A tryptophan near the end of the target chain lay among strand leucines and a tyrosine, forming a hydrophobic patch bordered by loops bearing lysines and serines. The target was a WD domain, G-beta repeat protein from Trichostrongylidae, possibly a single domain of it, and the binder was a nanobody. All structures and outcomes here were predicted by computation, and none was tested experimentally.

Target sequence: MDDFHQSLNHQQVSLFSEPVFCLATTSSYVACGSAKPPIVLLPPSDIESERIKVNYPPSSRGVGSMAFSTSGKTLVAGFWDGSIRAFSVKKLTILLYLDLHSETIAQMVWSEVNGDEHLVVASMDEKLSLWKLK

Starting nanobody: EVQLVESGGGLVQPGGSLRLSCAASGFTVGDYIMSWVRQAPGKGLEWVSYIMSRSNFTNYADSVKGRFTISRDNSKNTLYLQMNSLRAEDTASYYCARLDVTDPDDNVWGQGTLVTVSS

Co-folded model of the target and the binder:
Amino acid sequence: MDDFHQSLNHQQVSLFSEPVFCLATTSSYVACGSAKPPIVLLPPSDIESERIKVNYPPSSRGVGSMAFSTSGKTLVAGFWDGSIRAFSVKKLTILLYLDLHSETIAQMVWSEVNGDEHLVVASMDEKLSLWKLK
Amino acid sequence: EVQLVESGGGLVQPGGSLRLSCAASGFTVGDYIMSWVRQAPGKGLEWVSYIMSRSNFTNYADSVKGRFTISRDNSKNTLYLQMNSLRAEDTASYYCARLDVTDPDDNVWGQGTLVTVSS
């Protein structure tokens, strides 16, 4: 009796009429961003469920990067206009709006050192910023 | 025990000014993101302003930009909201908050102070 087994198949869903540009995940959610609002959240255990929508002003256009906080309770999204918004995952409301950068937010990561979470932000404006959001 | 106590609310005529205070205990205001949030009668919460920890980086809701100023005095451990050119639509209970943007369940709220703008 040999070791080979068939792998599970894949799943696929359509989310937007636009490209999916970025994503972020927790064990509970996949967040998906596109060229215009809304950001969509869905559970990875049931990707065909009704979408949870996280809205933001259309003037910010598309999402350049996203990251969940370590607790998974906050989603941070960086936009093509350089703005950054933190959203409560539970209430789907804006917690904080940062307007320092002037161009697309290219990447964001949370970093944790000795229990202190920091948001590290890279922008197409050629600048990097570091935020302690606690 | 961490506490926030707002004061300075009251009745004021349109065009008037008020300064709200938020006295903090159990922590240093300069070490945290501090915020003002308001709730008009029968309405939901509306974020008004915040000031970042250890900096003077601030932001405001469009509805109050140019009229309201958030500040803090670390020697008195107190957050302020200077409200100028008050309008009837500014009538609300104003709450001071210590924000944890990484985990909003850890936010700390004051009890609020009522501002009524009426002729």
């Amino acid at each position: 009796m040999d070791d080979f087994h068939q792998s599970l198949n894949h799943q696929q869903v359509s989310l937007f009429s636009e490209p999916v540009f970025c994503l972020a995940t927790t064990s509970s959610y996949v967040a998906c961003g596109s060229a215009k609002p809304p950001i969509v959240l869905l559970p990875p255990s049931d990707i065909e469920s009704e979408r949870i929508k996280v809205n933001y002003p259309p003037s910010s256009r598309g999402v350049g990067s996203m990251a969940f906080s370590t607790s998974g309770k906050t989603l941070v999204a960086g936009f093509w206009d350089g703005s950054i918004r933190a959203f409560s995952v539970k209430k789907l409301t804006i917690l904080l709006y940062l307007d320092l950068h002037s161009e697309t937010i290219a990447q964001m990561v949370w970093s944790e050192v000795n229990g202190d979470e920091h948001l590290v932000v890279a922008s197409m404006d050629e600048k990097l910023s570091l935020w302690k959001l606690k | 025990e961490v506490q926030l106590v707002e004061s300075g609310g009251g009745l004021v005529q349109p065009g008037g000014s008020l300064r709200l205070s938020c006295a903090a205990s159990g922590f240093t205001v300069g070490d945290y993101i501090m915020s003002w949030v308001r709730q008009a009668p029968g309405k939901g919460l509306e974020w008004v302003s915040y000031i970042m920890s250890r900096s003077n980086f601030t932001n405001y809701a469009d509805s109050v930009k140019g009229r309201f100023t958030i500040s803090r005095d670390n020697s008195k451990n107190t957050l302020y909201l200077q409200m100028n050119s008050l309008r009837a639509e500014d009538t609300a209970s104003y709450y001071c908050a210590r924000l944890d943007v990484t985990d909003p369940d850890d936010n700390v709220w004051g009890q609020g102070t009522l501002v009524t703008v009426s002729s």

Numbering ran sequentially along each chain, without an antibody scheme. In the starting model, which was the first baseline, the binder's CDR2 lay over target Leu96, Tyr97, Leu100 and Trp131, and CDR1 touched target Leu133. CDR3 stretched from the target's C-terminal tail to the loop carrying Lys73.

The call for I33T was that predicted binding went down. Binder Ile33, in CDR1, had rested against target Leu133, and with threonine there the nanobody could not be placed reliably. A smaller, more polar side chain was probably a poorer partner for that leucine. The swap was dropped.

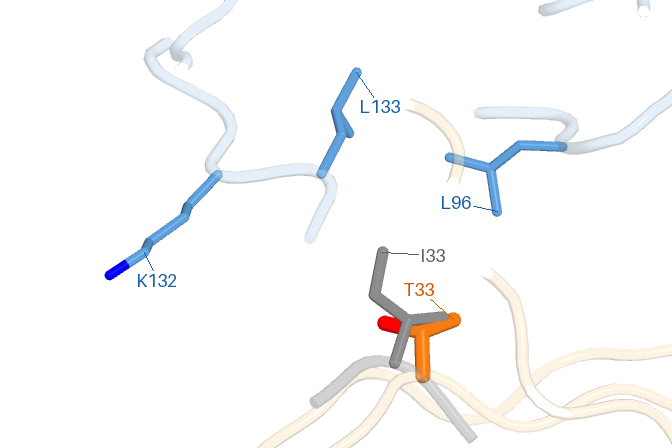
The I33T swap is shown with the old side chain in gray, the new one in orange, and target Leu96, Lys132 and Leu133 in blue. Here and below, any dashes link polar atoms that lie close in one sampled model; the text counts only contacts that most of the models share.

Predicted affinity following P104L turned out far lower. Binder Pro104, in CDR3, had sat against target Lys73 and Leu95, while the leucine design gave no dependable pose. Leucine is also hydrophobic, so the loss may have reflected proline's compact shape or the restraint its ring puts on the backbone. Proline stayed.

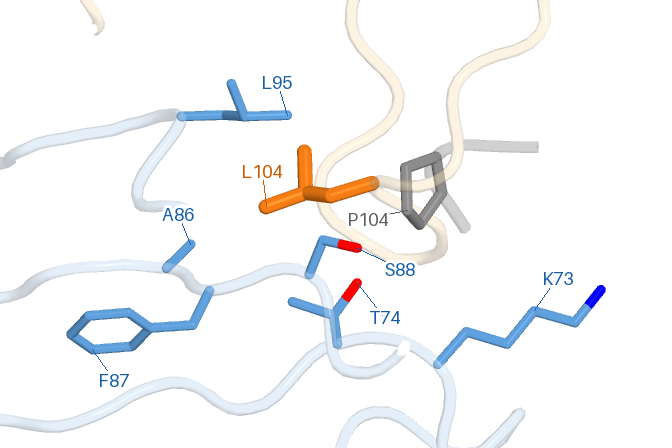
P104L is shown with target residues including Lys73, Ser88 and Leu95.

For I33G, M52R and T102A together, computed binding to the target was far lower, and the baseline stood. Binder Ile33 had touched target Leu133, and Met52 in CDR2 had leaned on target Trp131. In CDR3, Thr102 had made backbone hydrogen bonds to target Ser69, Ser71 and Thr74 while contacting Trp110, Glu117 and Leu133. No trustworthy complex emerged. Trimming side chains and putting a charge beside the tryptophan could each have hurt, but the effects could not be separated.

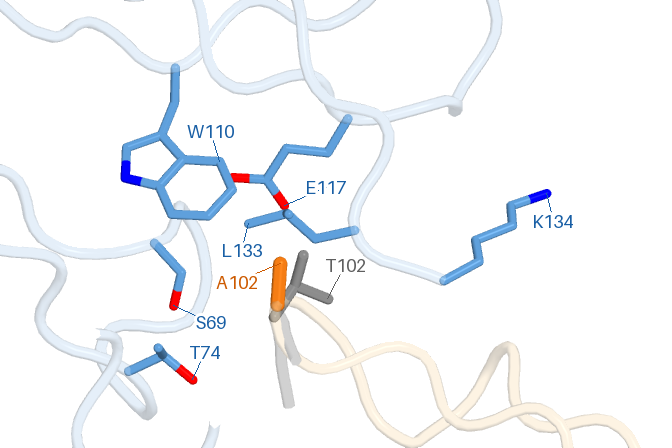
T102A is shown with target residues including Ser69, Thr74, Trp110 and Leu133.

With M52F and R54Y in CDR2, the baseline was predicted to be roughly matched as a binder. Phe52 kept methionine's contact with target Trp131 and also reached Leu96, Leu98 and Leu133. Binder Arg54 had held a positive charge near target Lys132, whereas Tyr54 lay against that lysine, and binder Tyr50 picked up target Leu98. The contacts looked more favorable and did not explain the flat result. Neither swap was kept.

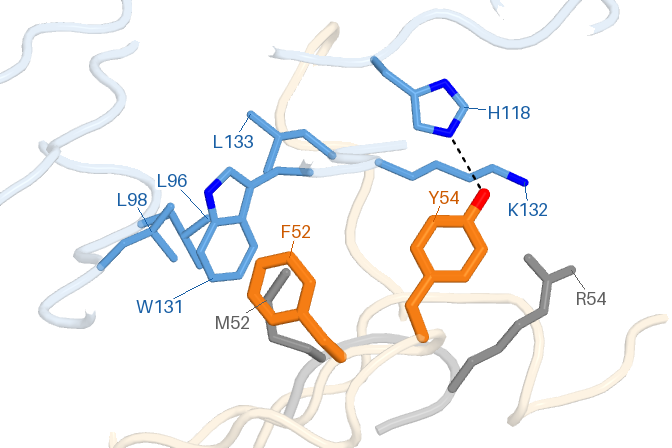
M52F and R54Y are shown with target residues including Leu96, Leu98, Trp131 and Lys132.

The design with T102S, D103E and P104D was set against the baseline, and its modelled binding was found to be far inferior. These CDR3 positions had supplied Thr102's contact with target Trp110, Asp103's salt bridge to target Lys73 and Pro104's contact with target Leu95. The new arrangement was too uncertain to read. Losing proline was a plausible contributor, given P104L, though the two conservative swaps could not be cleared. All three were discarded.

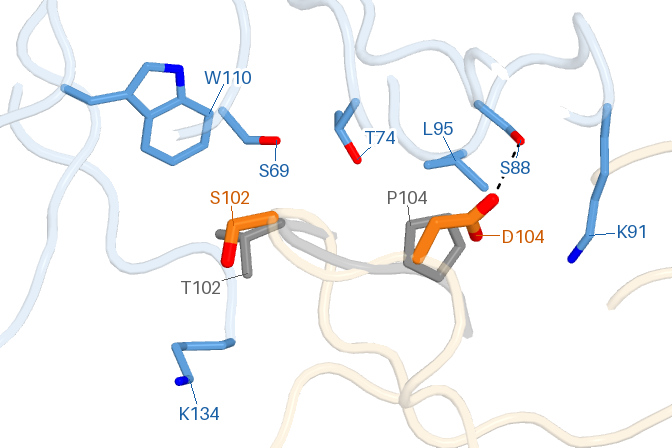
T102S and P104D are shown with target residues including Ser69, Thr74, Leu95 and Trp110.

The binder with F57Y, D103Y and D105L was predicted to underperform the baseline by a wide margin. Phe57, in CDR2, had covered target Leu100 and Trp131, while binder Asp103 and Asp105 had formed salt bridges with target Lys73. No convincing pose remained. Removing the lysine's acidic partners was a likely cause, although no swap was isolated. The baseline was retained.

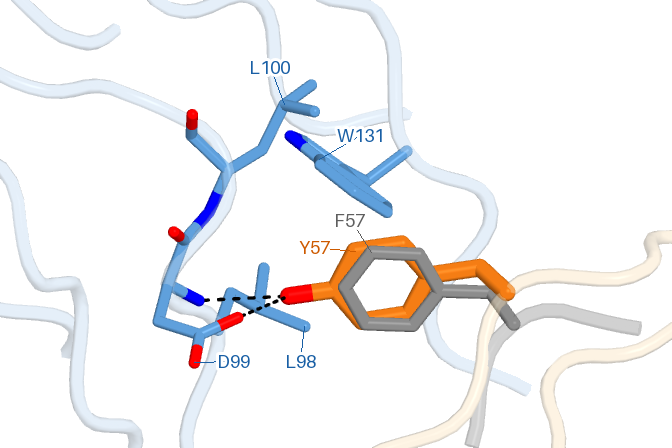
F57Y is shown with target Leu98, Asp99, Leu100 and Trp131.

The call for Y50L was that predicted binding went up. Tyr50, in CDR2, had contacted target Leu96 and Tyr97 and hydrogen-bonded to the Tyr97 backbone. Leucine kept only the Leu96 contact, but its neighbors gained: framework Trp47 met target Tyr97, binder Phe57 reached target Leu98, and binder Asn59 took up a hydrogen bond to the Tyr97 backbone. A smaller residue apparently let this face settle against the target strand. This design became the baseline.

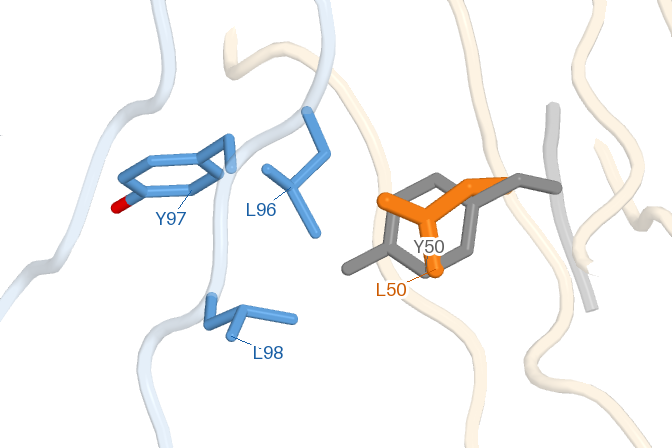
Y50L is shown with target Leu96, Tyr97 and Leu98.

Computed affinity following P104Y turned out far lower. In the new baseline, binder Pro104 nestled among target Lys73, Ser88 and Leu95, and tyrosine left the binding mode unresolved. Aliphatic and aromatic replacements had now each fared badly alone, suggesting that this spot needed proline's small size or rigidity. The swap was rejected.

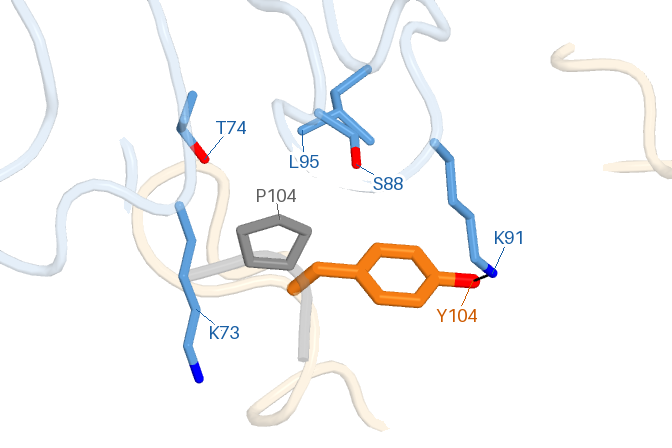
P104Y is shown with target residues including Lys73, Ser88 and Leu95.

For I33L with L99S, predicted binding to the target was higher. Binder Leu33 kept the contact with target Leu133 and added packing and a backbone-to-backbone hydrogen bond with Lys134. In CDR3, Leu99 had only grazed target Leu95, and Ser99 only grazed target Leu133 and Lys134. Binder Trp47 gained target Leu95, while Thr102 lost target Leu133 and Pro104 lost target Lys73 and Ser88. A closer hold on the target's tail may have outweighed those losses, though neither swap could be credited alone. Both entered the baseline.

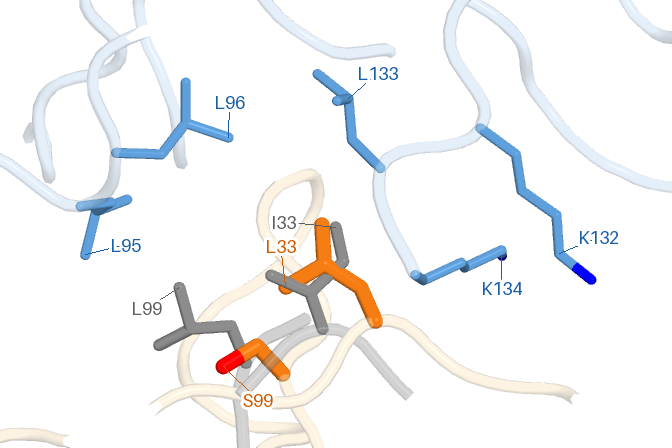
I33L and L99S are shown with target residues including Leu95, Leu133 and Lys134.

Against S53L and N59S, both in CDR2, the baseline was predicted to remain the better binder, and it was kept. Leu53 rested on target Lys132, which serine had hardly reached. Ser59 preserved asparagine's contacts with target Tyr97 but lost its hydrogen bond to target Asp99. Elsewhere, binder Leu33 lost its packing against target Lys134, while Thr102 gained contacts with target Thr74 and Leu133. Serine may have been too short to reach the aspartate, but the paired swaps left the cause open.

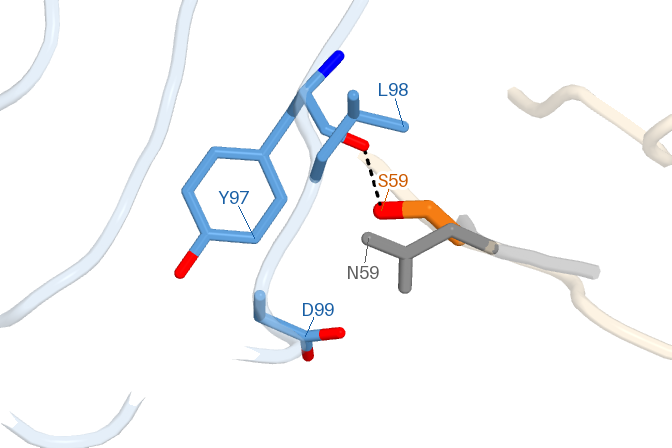
N59S is shown with target Tyr97, Leu98 and Asp99.

The design with L50S, F57Y and V101I was set against the baseline, and its computed binding was found to be superior. Binder Ser50 gave up most of leucine's contact with target Leu96. Tyr57 lost target Leu98 but stayed against Leu100 and Trp131, adding hydrogen bonds to target Asp99 and to the backbone of Asp99 and Leu100. In CDR3, Ile101 kept valine's backbone hydrogen bonds to target Thr74 and Leu133 and its packing with Leu96 and Leu133, and also reached Leu95.

A hydroxyl at the polar rim and an extra carbon among the leucines both made chemical sense, though their shares were unknown. The result also suggested that the earlier design containing F57Y had suffered from losing its aspartates. All three swaps were carried forward.

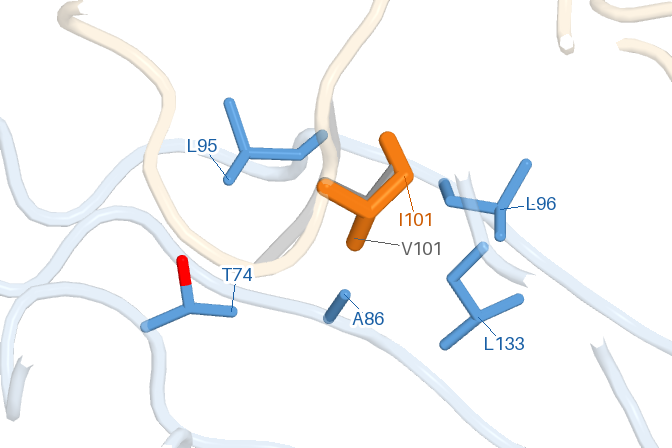
V101I is shown with target Thr74, Ala86, Leu95, Leu96 and Leu133.

The binder with S99K was predicted to fall far short of the baseline. Where binder Ser99 had only brushed the target's tail, lysine hydrogen-bonded to the backbone of target Leu95. However, binder Trp47 came away from target Leu95 and Leu96, and Pro104 also lost Leu95. Fitting a long, charged side chain beside the leucines seemed to cost more than the new bond returned. Serine stayed.

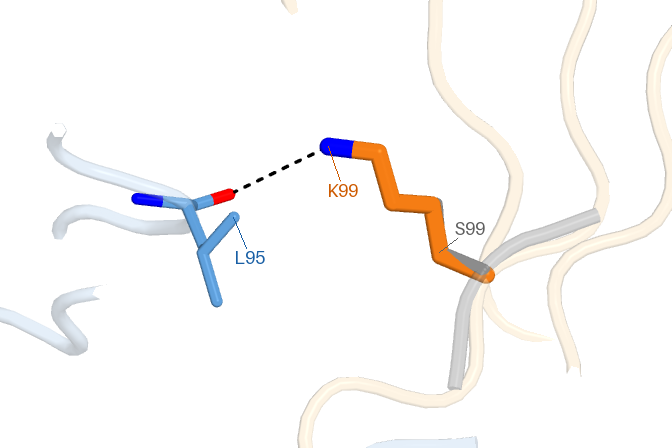
S99K is shown with target Leu95.

The call for D31E was that predicted binding stayed about flat. Aspartate and glutamate at this CDR1 position both made only glancing contact with target Lys132 and Lys134. Lengthening a peripheral side chain while keeping its charge apparently mattered little, and the swap was not adopted.

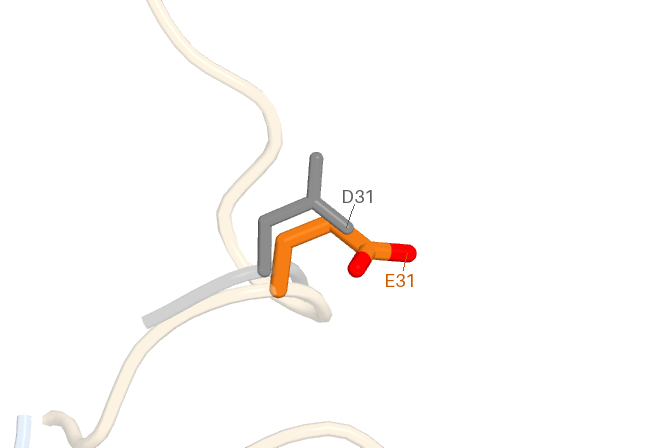
D31E is shown with no target residue close enough to be drawn.

Modelled affinity following D100P, I101F and D103E turned out far lower. Binder Asp100 had lain against target Lys134, Ile101 among the target leucines, and Asp103 against target Ser71 and Lys73, with a salt bridge to the latter. The altered nanobody found no reliable placement. Proline could have distorted CDR3, phenylalanine could have crowded the leucines, or glutamate could have misplaced the charge. None was kept.

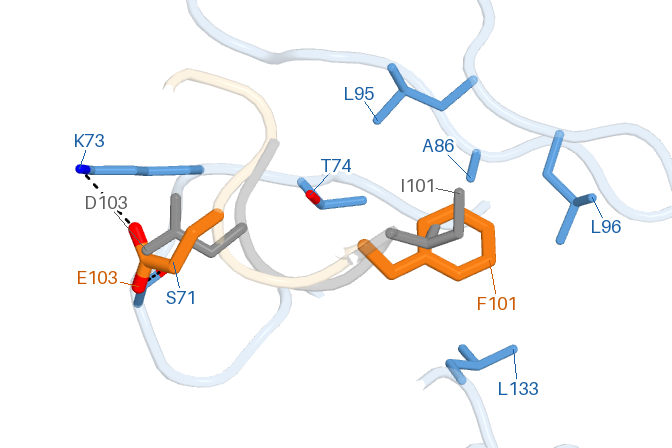
I101F and D103E are shown with target residues including Ser71, Lys73, Leu95, Leu96 and Leu133.

For Y32P, expected binding to the target was roughly steady. Both residues at this CDR1 position scarcely met target Lys134. Binder Met52 gained target Leu98 and Thr102 gained a backbone hydrogen bond to target Thr74, while Tyr57 lost its bond to the backbone of target Asp99. These small shifts may have offset one another, and the baseline kept tyrosine.

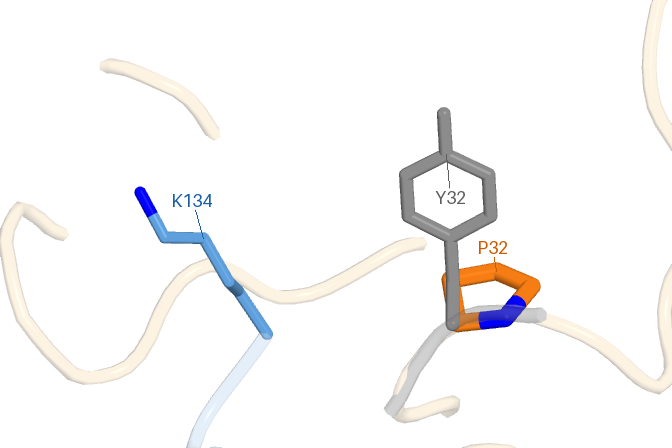
Y32P is shown with target Lys134.

Against S99G and D100L, the baseline was predicted to remain by far the better binder. Binder Ser99 had made little contact and Asp100 had rested on target Lys134, and after the swaps the model gave no credible complex. Glycine may have loosened CDR3, or leucine may have removed a useful negative charge near the lysine. Both swaps were dropped.

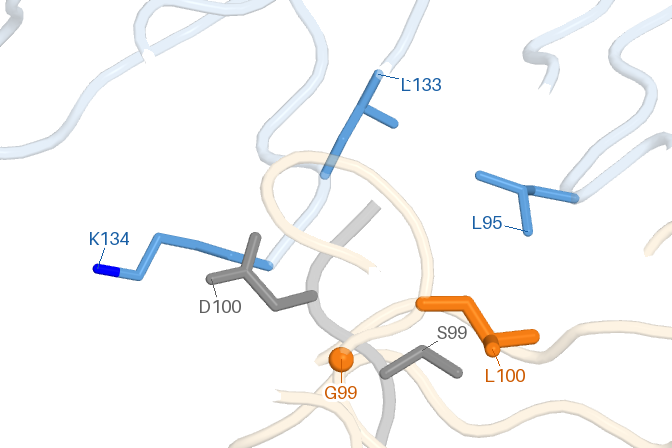
D100L and S99G are shown with target Leu95, Leu133 and Lys134.

The best design overall carried I33L, Y50S, F57Y, L99S and V101I, with position 50 having passed through leucine. It was predicted to bind far better than the starting nanobody, and its interface was modelled with confidence.

Final nanobody: EVQLVESGGGLVQPGGSLRLSCAASGFTVGDYLMSWVRQAPGKGLEWVSSIMSRSNYTNYADSVKGRFTISRDNSKNTLYLQMNSLRAEDTASYYCARSDITDPDDNVWGQGTLVTVSS

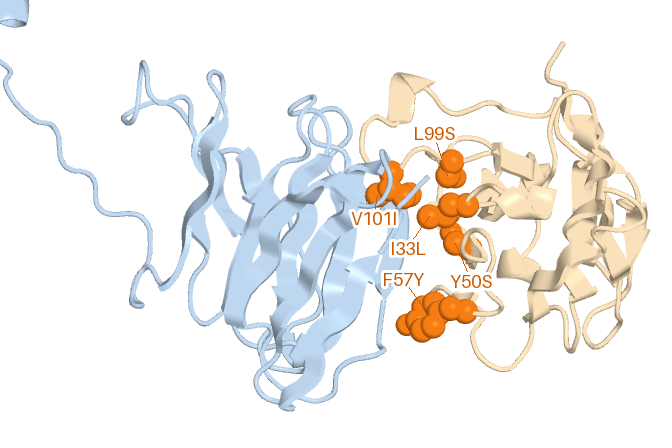
The whole final complex is shown with the target in pale blue, the binder in pale orange and the side chains that differ from the start as orange spheres.

Taken together, the predictions favored aliphatic side chains against the target's leucines: binder Ile101 on target Leu95, Leu96 and Leu133, and binder Leu33 on the tail, each also bonded to the tail backbone. Along the neighboring strands, binder Trp47 covered target Leu95 through Tyr97, Met52 met target Trp131, and position 50 did better with something smaller than tyrosine. At the rim, the best design used the aromatic Tyr57 and the polar Asn59 to hydrogen-bond with target Asp99 and nearby backbone. In CDR3 it retained Thr102 against target Trp110 and the serine loop, Pro104 against target Leu95, Asp100 beside target Lys134, and Asp103 and Asp105 paired with target Lys73. Many of these preferences rested on combined swaps or on contacts alone.

The single swaps argued most clearly against replacing binder Pro104 with a larger residue, placing lysine at binder position 99, or putting a small polar residue at position 33. Extra contacts at binder positions 52 and 54, and changes at the peripheral positions 31 and 32, brought no clear gain in predicted binding.